User: The target is a KH type-2 domain-containing protein from Pentapetalae.

Target sequence: MHKEAVKRPWDEDPFTLTEEVMKNISLEVVREKLLDHVHQEIPYNIEHRLVDWKELRDSSLRIEQHFITPKMSQRKILVGKKGSKIGRIGLEANEELRSIFKRNVHLILMVRLKS

Starting antibody Fv, numbered sequentially along each chain: VH: EVQLVQSGAEVKKPGASVKVSCKASGYTSTIYLMYWVRQAPGQGLEWIGEILTRLGLTNFNEKFKSRATLTVDTSTSTAYLELSSLRSEDTAVYYCARKSSLAYWGQGTLVTVSS VL: DIQMTQSPSSLSASVGDRVTITCKASQNIQGYLAWFQQKPGKAPKGLIYSASFLQSGVPSRFSGSGSGTDFTLTISSLQPEDFATYYCQQTSSYPRTFGQGTKVEIK

Predicted complex (target, then binder):
């Protein structure tokens, strides 16, 4: 009779996610970490693609994503000195994705200039 | 900037339930892990569980699983912890924290359970 | 459950001292360890994530090291504002677990 919010009284196992849902989560998590580290200099609509997705034999996930920037100045901001900014974004996203997917994640982030 | 604002202090009798709210603001992402942690007076930190927002998927510390409920109202960006069958040893400050970089904690909600 | 054991449970030190706090995991957690600072009456504050990475805004006198089961938090030159309790937390497996805390008092 009464309607509740989606009730999951406990969740003893990792949630069952389709591959498509997991891919979308991976993009959203990476975008969140981007916004945590880069402010108004990078357009909200920066091109961001999932390039590769592979489940390895040990059940870990290899995920490759690219940011494509129209200007070299934007690429330099996103990469940071010696890759420090893109590296921090990747490390933080990787840790969160590992927690969500309940398995090891090997996240690779690249920044490319639009040709 | 992400902010987590929790509901005010509560005083409860043994056997009652409490529902603590945690309102998130400052980011566009709708999918993230929200942690719940408590701290009894003079004691350390204890992880209660987590919820993956938007999807409502949860993981719990087994100690709390039978008594704790985690929910999220996505329309208000508010997470809730409900703890039932309260006992005096449940007296604690209850925190929400975003899993992300673990930089975002609510201010805490004191729950006092006394007869 | 992975148990996290901190040493020492408390210490007193003078301003300017080098302070080292250790955290030992009951099994291999790789580098999935965070450090937090908590001052009385306040929420915890993240200091270090992934064993050795400084959170934004954290002073450079804080550093973390270790992998596997043995981890350290170092404060290179203790300041008066560093009076607090420090916690480690493993994020390798469920349930997430914290060390029991190390209280740092300024002499």
């Amino acid at each position: 009779m009464h309607k509740e919010a989606v009730k999951r009284p406990w969740d003893e196992d990792p949630f069952t996610l389709t591959e498509e849902v997991m891919k979308n989560i991976s993009l959203e998590v990476v975008r969140e970490k981007l916004l945590d580290h880069v402010h108004q200099e990078i357009p909200y609509n920066i091109e961001h693609r999932l390039v590769d997705w592979k489940e390895l034999r040990d059940s870990s996930l290899r995920i490759e994503q690219h940011f494509i920037t129209p200007k070299m100045s934007q690429r330099k901001i996103l990469v940071g000195k010696k890759g420090s900014k893109i590296g921090r974004i990747g490390l933080e996203a990787n840790e969160e994705l590992r927690s969500i997917f309940k398995r090891n994640v090997h996240l690779i982030l690249m920044v490319r200039l639009k040709s | 900037e992400v902010q987590l604002v929790q509901s005010g202090a509560e005083v409860k009798k043994p056997g009652a339930s409490v529902k603590v709210s945690c309102k998130a603001s400052g980011y566009t992402s709708t999918i993230y892990l929200m942690y719940w942690v408590r701290q009894a007076p003079g004691q350390g930190l204890e992880w209660i569980g987590e919820i993956l927002t938007r999807l409502g998927l949860t993981n719990f510390n087994e100690k709390f699983k039978s008594r704790a409920t985690l929910t999220v109202d996505t329309s208000t960006s508010t997470a809730y912890l409900e703890l039932s069958s309260l006992r005096s040893e449940d007296t604690a400050v209850y925190y929400c924290a975003r899993k992300s970089s673990l930089a975002y904690w609510g201010q805490g909600t004191l729950v006092t359970v006394s007869s | 459950d992975i148990q996290m054991t901190q040493s020492p449970s408390s210490l007193s030190a003078s301003v300017g001292d080098r302070v080292t706090i250790t955290c030992k995991a009951s099994q291999n957690i790789q580098g999935y360890l965070a450090w937090f600072q908590q001052k009385p009456g306040k929420a915890p504050k993240g200091l270090i994530y992934s064993a050795s990475f400084l959170q934004s805004g954290v002073p450079s006198r804080f550093s973390g090291s270790g992998s596997g089961t043995d981890f350290t938090l170092t404060i290179s030159s203790l300041q008066p504002e560093d009076f607090a309790t420090y916690y480690c937390q493993q994020t390798s497996s469920y349930p997430r677990t914290f060390g029991q805390g190390t209280k740092v008092e300024i002499k």

All structures and binding effects here are computed predictions, not measurements.

In round one, would heavy-chain L52N outcompete the starting design?

Expert: No, it is predicted to lose badly. Heavy-chain L52 rests against target I100, and with asparagine the complex has no reliable placement. A polar amide probably suits that hydrophobic neighbor poorly.

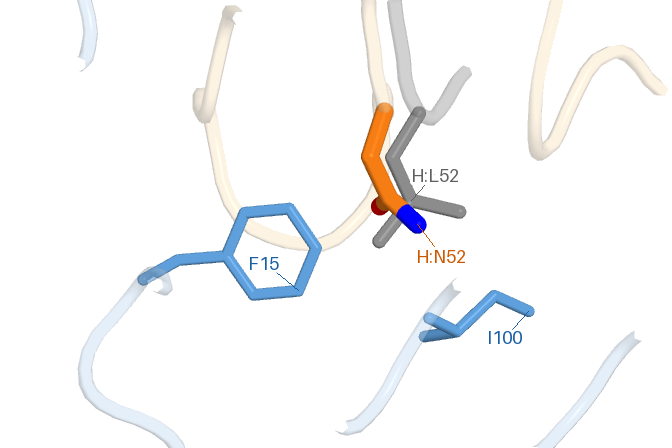
Heavy-chain L52N overlaid on the earlier pose near target F15 and I100, with the old side chain gray, the new orange and the target blue. Dashes in these pictures mark polar contacts in a single prediction; a bond that most other predictions lack is treated as absent in the text.

User: What's the binding verdict on heavy-chain K99G?

Expert: Indifferent: no real change is predicted, so the start remains the working design. The lysine only grazes target E95 and S99, and glycine grazes target E96, so little seems at stake.

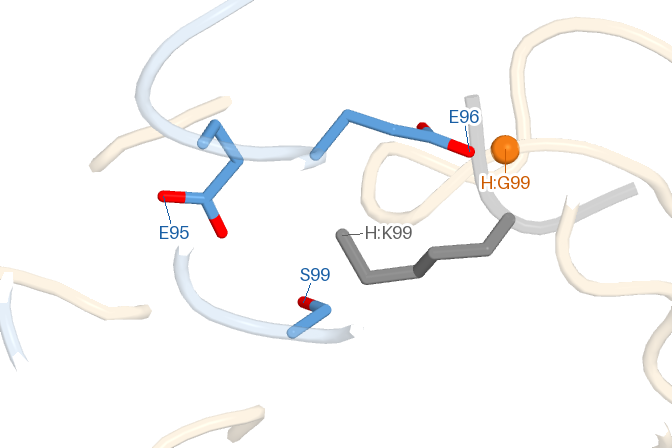
Heavy-chain K99G with target E95, E96 and S99.

User: Do heavy-chain Y27L, Y32S and L33R together improve recognition?

Expert: No, predicted recognition is about the same, and they are not kept. The pose shifts. Heavy-chain position 33 trades contact with target S99 and I100 for a salt bridge to target E96, position 27 moves from target E32 to Q40 and Y44, and position 32 stays marginal. Heavy-chain I31 loses target I25 and E28, so gains and losses may cancel.

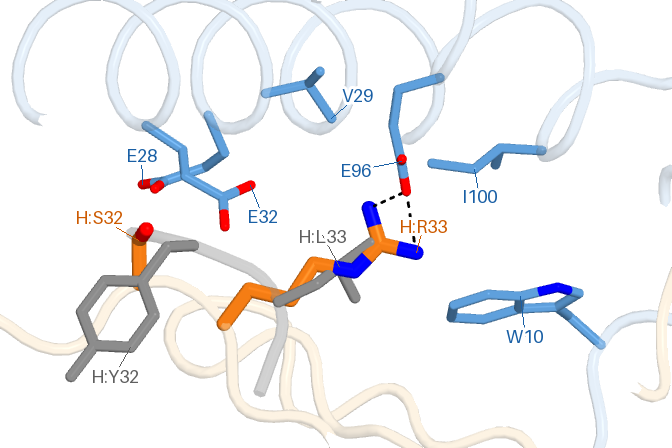
Heavy-chain L33R and Y32S near target E28, E32, E96 and I100, with the old binder overlaid on the new pose.

User: Do heavy-chain L33I and L55D with light-chain Y49F compromise recognition?

Expert: Yes, predicted recognition suffers greatly, and no dependable pose emerges. Light-chain Y49F removes the hydroxyl that bonds to target E92. Heavy-chain L55D puts a charge near hydrophobic target L17, V21 and I25, while L33I reshapes the side chain against target I100. Any of them could be responsible.

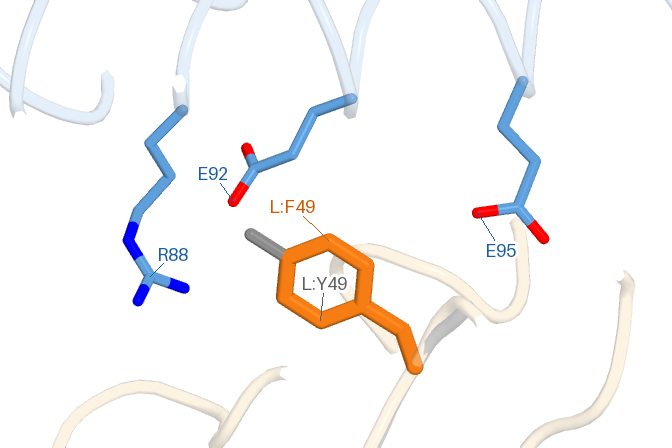
Light-chain Y49F overlaid on the earlier pose near target R88, E92 and E95.

User: Would heavy-chain L33Y with light-chain L54R and R96G outcompete the working design?

Expert: No, it would plausibly lose, and its modelled placement is uncertain. Light-chain R96G gives up a hydrogen bond to target S99, and light-chain L54R brings positive charge where the backbone bonds to target R88. Heavy-chain L33Y adds bulk beside target I100. Their effects can't be separated.

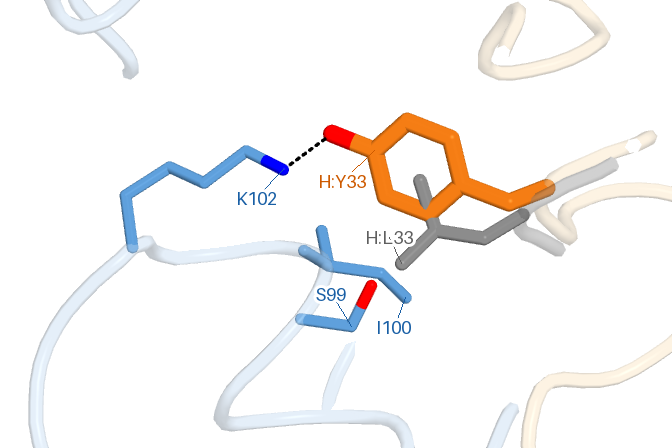
Heavy-chain L33Y with target S99, I100 and K102.

User: What's the verdict on light-chain S92N?

Expert: Favorable: binding is predicted to be stronger, and this becomes the working design. Serine bonds to target R98 through its backbone alone. Asparagine keeps that bond and adds one from its longer side chain, which likely explains the gain.

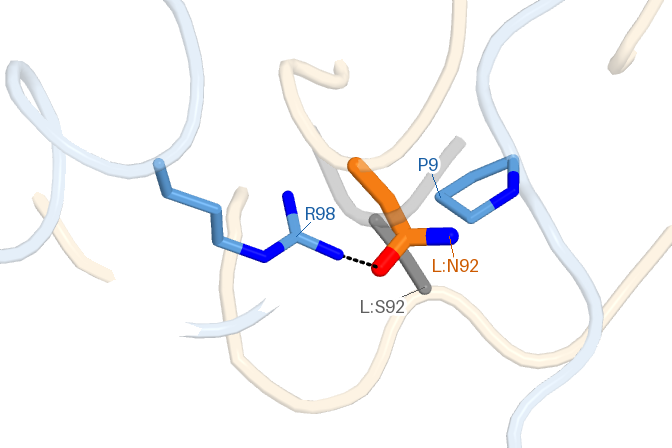
Light-chain S92N with target P9 and R98.

User: Does heavy-chain T28A improve recognition?

Expert: No, predicted recognition worsens. Threonine only brushes target L35, and alanine has no lasting contact. The pose shifts, separating heavy-chain S29, I31 and L57 from target E32, I25 and L17 respectively, though other contacts form. The threonine may help shape its loop.

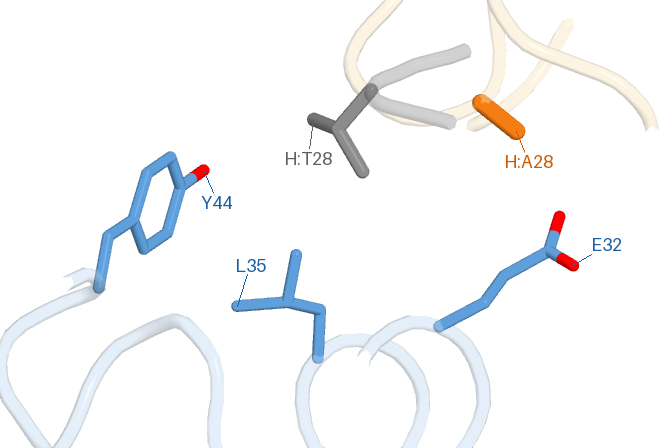
Heavy-chain T28A with target E32, L35 and Y44.

User: Do heavy-chain L57K and L102Q with light-chain Y32F compromise recognition?

Expert: Yes, recognition is predicted to suffer, and the pose becomes uncertain. Beforehand, heavy-chain L57 lies against target F15 and L17, heavy-chain L102 skims target D36, and light-chain Y32 leans on target E95 and R98. Losing hydrophobic contact or the tyrosine hydroxyl could matter, but no edit is isolated.

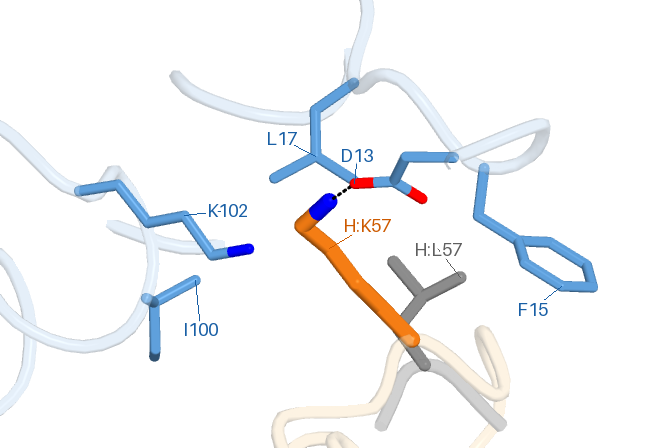
Heavy-chain L57K with target D13, F15, L17, I100 and K102.

User: Would heavy-chain Y32N with light-chain F53Y outcompete the working design?

Expert: Yes, it is predicted to, and both edits carry forward. Heavy-chain Y32 hardly reaches the target, whereas asparagine nestles against target E28 and V29 and hydrogen-bonds to target E32 through both backbone and side chain. Light-chain Y53 keeps the ring contact with target L91. The new bonds are a plausible cause, though neither edit appears alone.

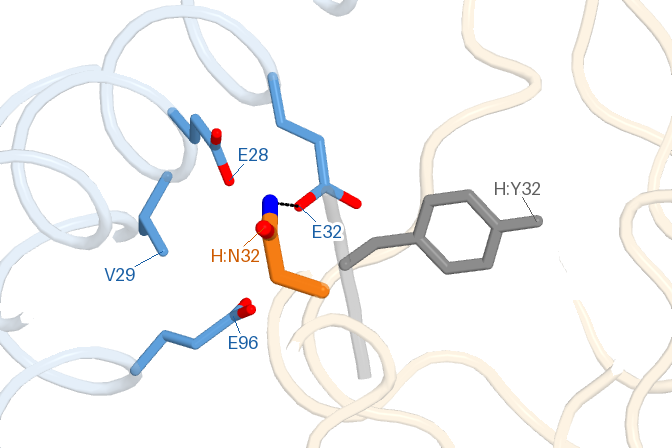
Heavy-chain Y32N with target E28, V29, E32 and E96.

User: What's the verdict on heavy-chain L52S?

Expert: Unfavorable: predicted binding is much weaker. The contact with target I100 disappears, and serine bonds to target E32 in a shifted pose that brings heavy-chain R54 near the like charge of target R31. Together with L52N, this suggests the position needs a hydrophobic side chain.

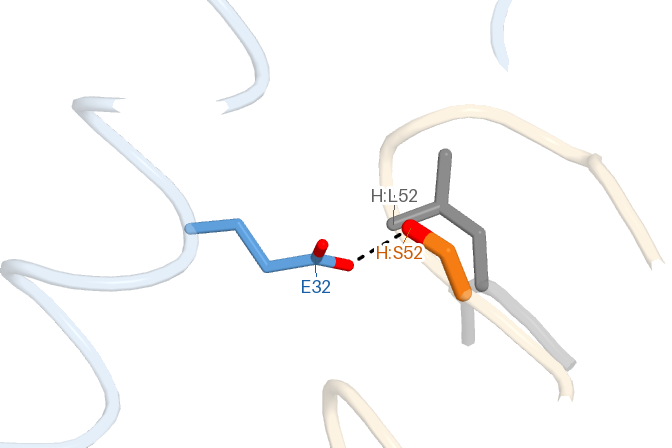
Heavy-chain L52S near target E32, with the old binder overlaid on the new pose.

User: Does heavy-chain R98G with light-chain Y53I improve recognition?

Expert: No, predicted recognition worsens sharply, with no trustworthy pose. Glycine erases heavy-chain R98's salt bridges to target E32 and D36, and isoleucine replaces the light-chain ring against target L91. The salt bridges look like the larger loss, but that is an inference.

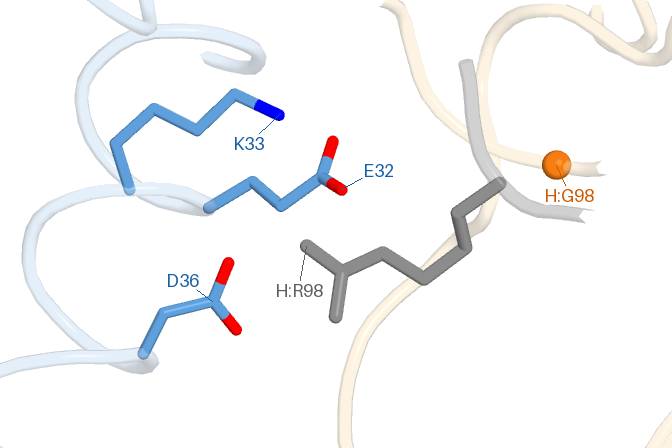
Heavy-chain R98G with target E32, K33 and D36.

User: Does heavy-chain L57R with light-chain G31S and T91N compromise recognition?

Expert: No, predicted recognition improves, and all three join the working design. Heavy-chain R57 keeps leucine's contact with target F15, adds a salt bridge to target D13 and bonds to the backbone of target I100, despite the like charge of target K102 nearby. Light-chain position 31 makes no lasting contact either way, and position 91 still bonds to target E95. Arginine's reach may explain the gain, but it isn't isolated.

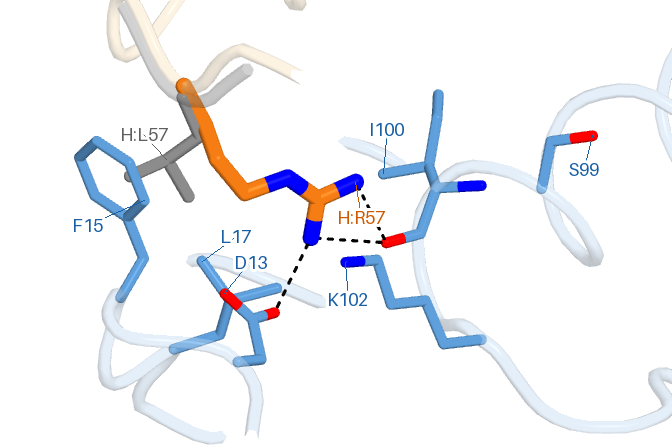
Heavy-chain L57R with target D13, F15, L17, S99, I100 and K102.

User: Would heavy-chain K99G outcompete this working design?

Expert: Yes, here it is predicted to win, and it is kept. Lysine's hydrogen bond to target S99 goes, as do some light-chain contacts, and glycine only skims target K33 and E96. However, heavy-chain S100 now meets target E92, and heavy-chain S101 bonds to target E95. Glycine may let the loop settle closer. Since the same edit was neutral earlier, its value seems to depend on its surroundings.

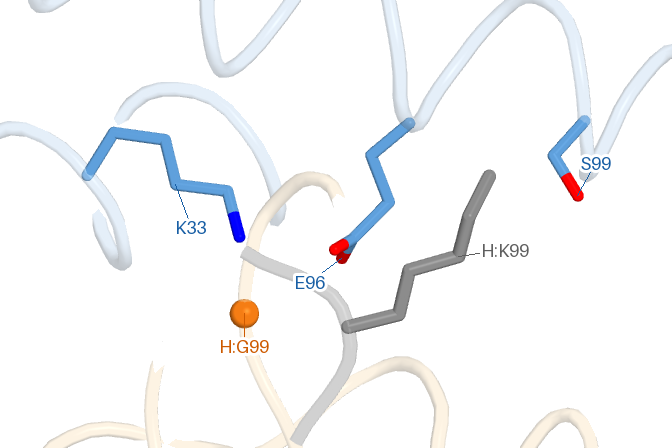
Heavy-chain K99G with target K33, E96 and S99.

User: What's the verdict on heavy-chain G99P?

Expert: Unfavorable: much weaker binding is expected. Neither residue does more than graze the target, but heavy-chain S100 loses its contact with target E92, and heavy-chain S101 its backbone bond to target E95. Proline's rigid ring probably prevents the loop shape that glycine allows.

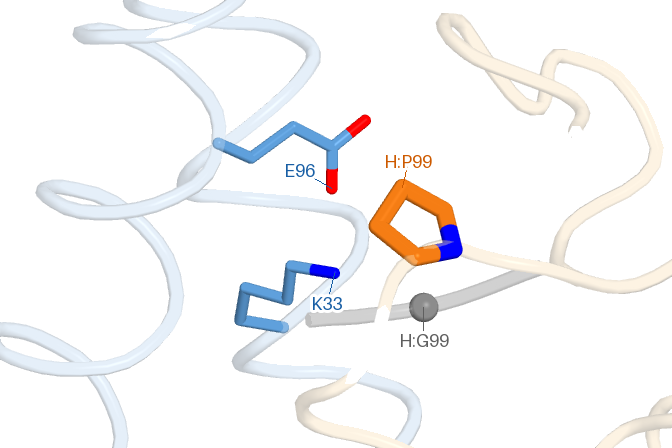
Heavy-chain G99P with target K33 and E96.

User: Does heavy-chain S29R improve recognition?

Expert: No, predicted recognition is essentially unaffected, so serine stays. It touches target L35, while arginine finds no stable partner, suggesting that this contact matters little.

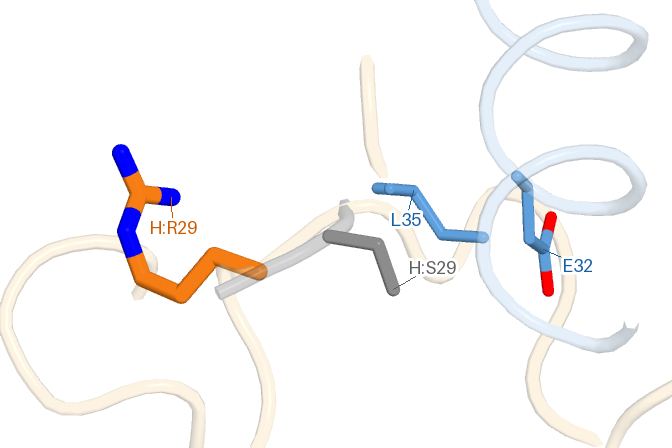
Heavy-chain S29R with target E32 and L35.

User: Does light-chain Q55R compromise recognition?

Expert: No, predicted recognition improves, and the edit is kept. Glutamine brushes target R88 and E92, and arginine only target E92, so direct contacts don't explain it. Positive charge may suit this acidic stretch. Elsewhere, light-chain Y49 regains its bond to target E92 and heavy-chain S100 bonds to target E96, while two bonds to target E95 are lost.

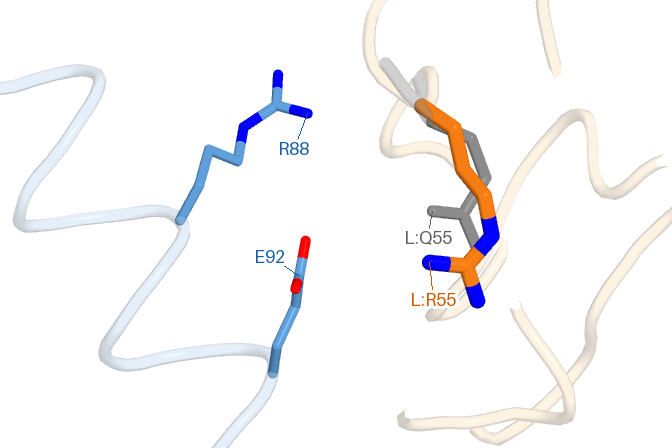
Light-chain Q55R with target R88 and E92.

User: Which design is best overall?

Expert: The current working design, which is predicted to bind far better than the start and has a confidently modelled interface. It carries heavy-chain Y32N, L57R and K99G, and light-chain G31S, F53Y, Q55R, T91N and S92N.

Final sequence: VH: EVQLVQSGAEVKKPGASVKVSCKASGYTSTINLMYWVRQAPGQGLEWIGEILTRLGRTNFNEKFKSRATLTVDTSTSTAYLELSSLRSEDTAVYYCARGSSLAYWGQGTLVTVSS VL: DIQMTQSPSSLSASVGDRVTITCKASQNIQSYLAWFQQKPGKAPKGLIYSASYLRSGVPSRFSGSGSGTDFTLTISSLQPEDFATYYCQQNNSYPRTFGQGTKVEIK

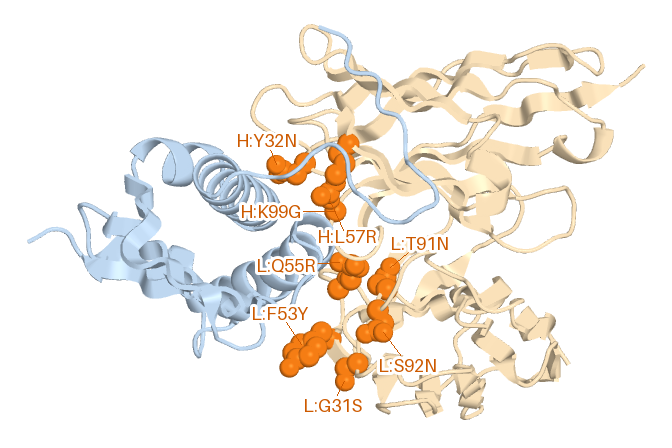
The whole final complex, with the target pale blue, the binder pale orange and the changed side chains as orange spheres.

User: What does this target want from a binder?

Expert: The predictions favor charged and polar partners for its acidic helices. Heavy-chain R54 pairs with target E28, heavy-chain R98 with target E32 and D36, and the compact heavy-chain N32 bonds to target E28 and E32. Target E92, E95 and E96 take hydrogen bonds from heavy-chain S100 and S101, apparently helped by glycine at heavy-chain 99, with light-chain Y49 also bonding to target E92.

They also favor hydrophobic cover: heavy-chain L33 and L52 on target I100, heavy-chain L55 on target V21, and a ring at light-chain 53 on target L91. Heavy-chain R57 offers both a long stem against target F15 and a bond to the target I100 backbone. Target R98 suits the amide of light-chain N92, and target S99 bonds to light-chain R96.

The clearest things to avoid are small polar residues at heavy-chain 52, proline at heavy-chain 99 and alanine at heavy-chain 28. Removing heavy-chain R98, light-chain R96 or the light-chain Y49 hydroxyl also looks risky, though each appears only alongside other edits.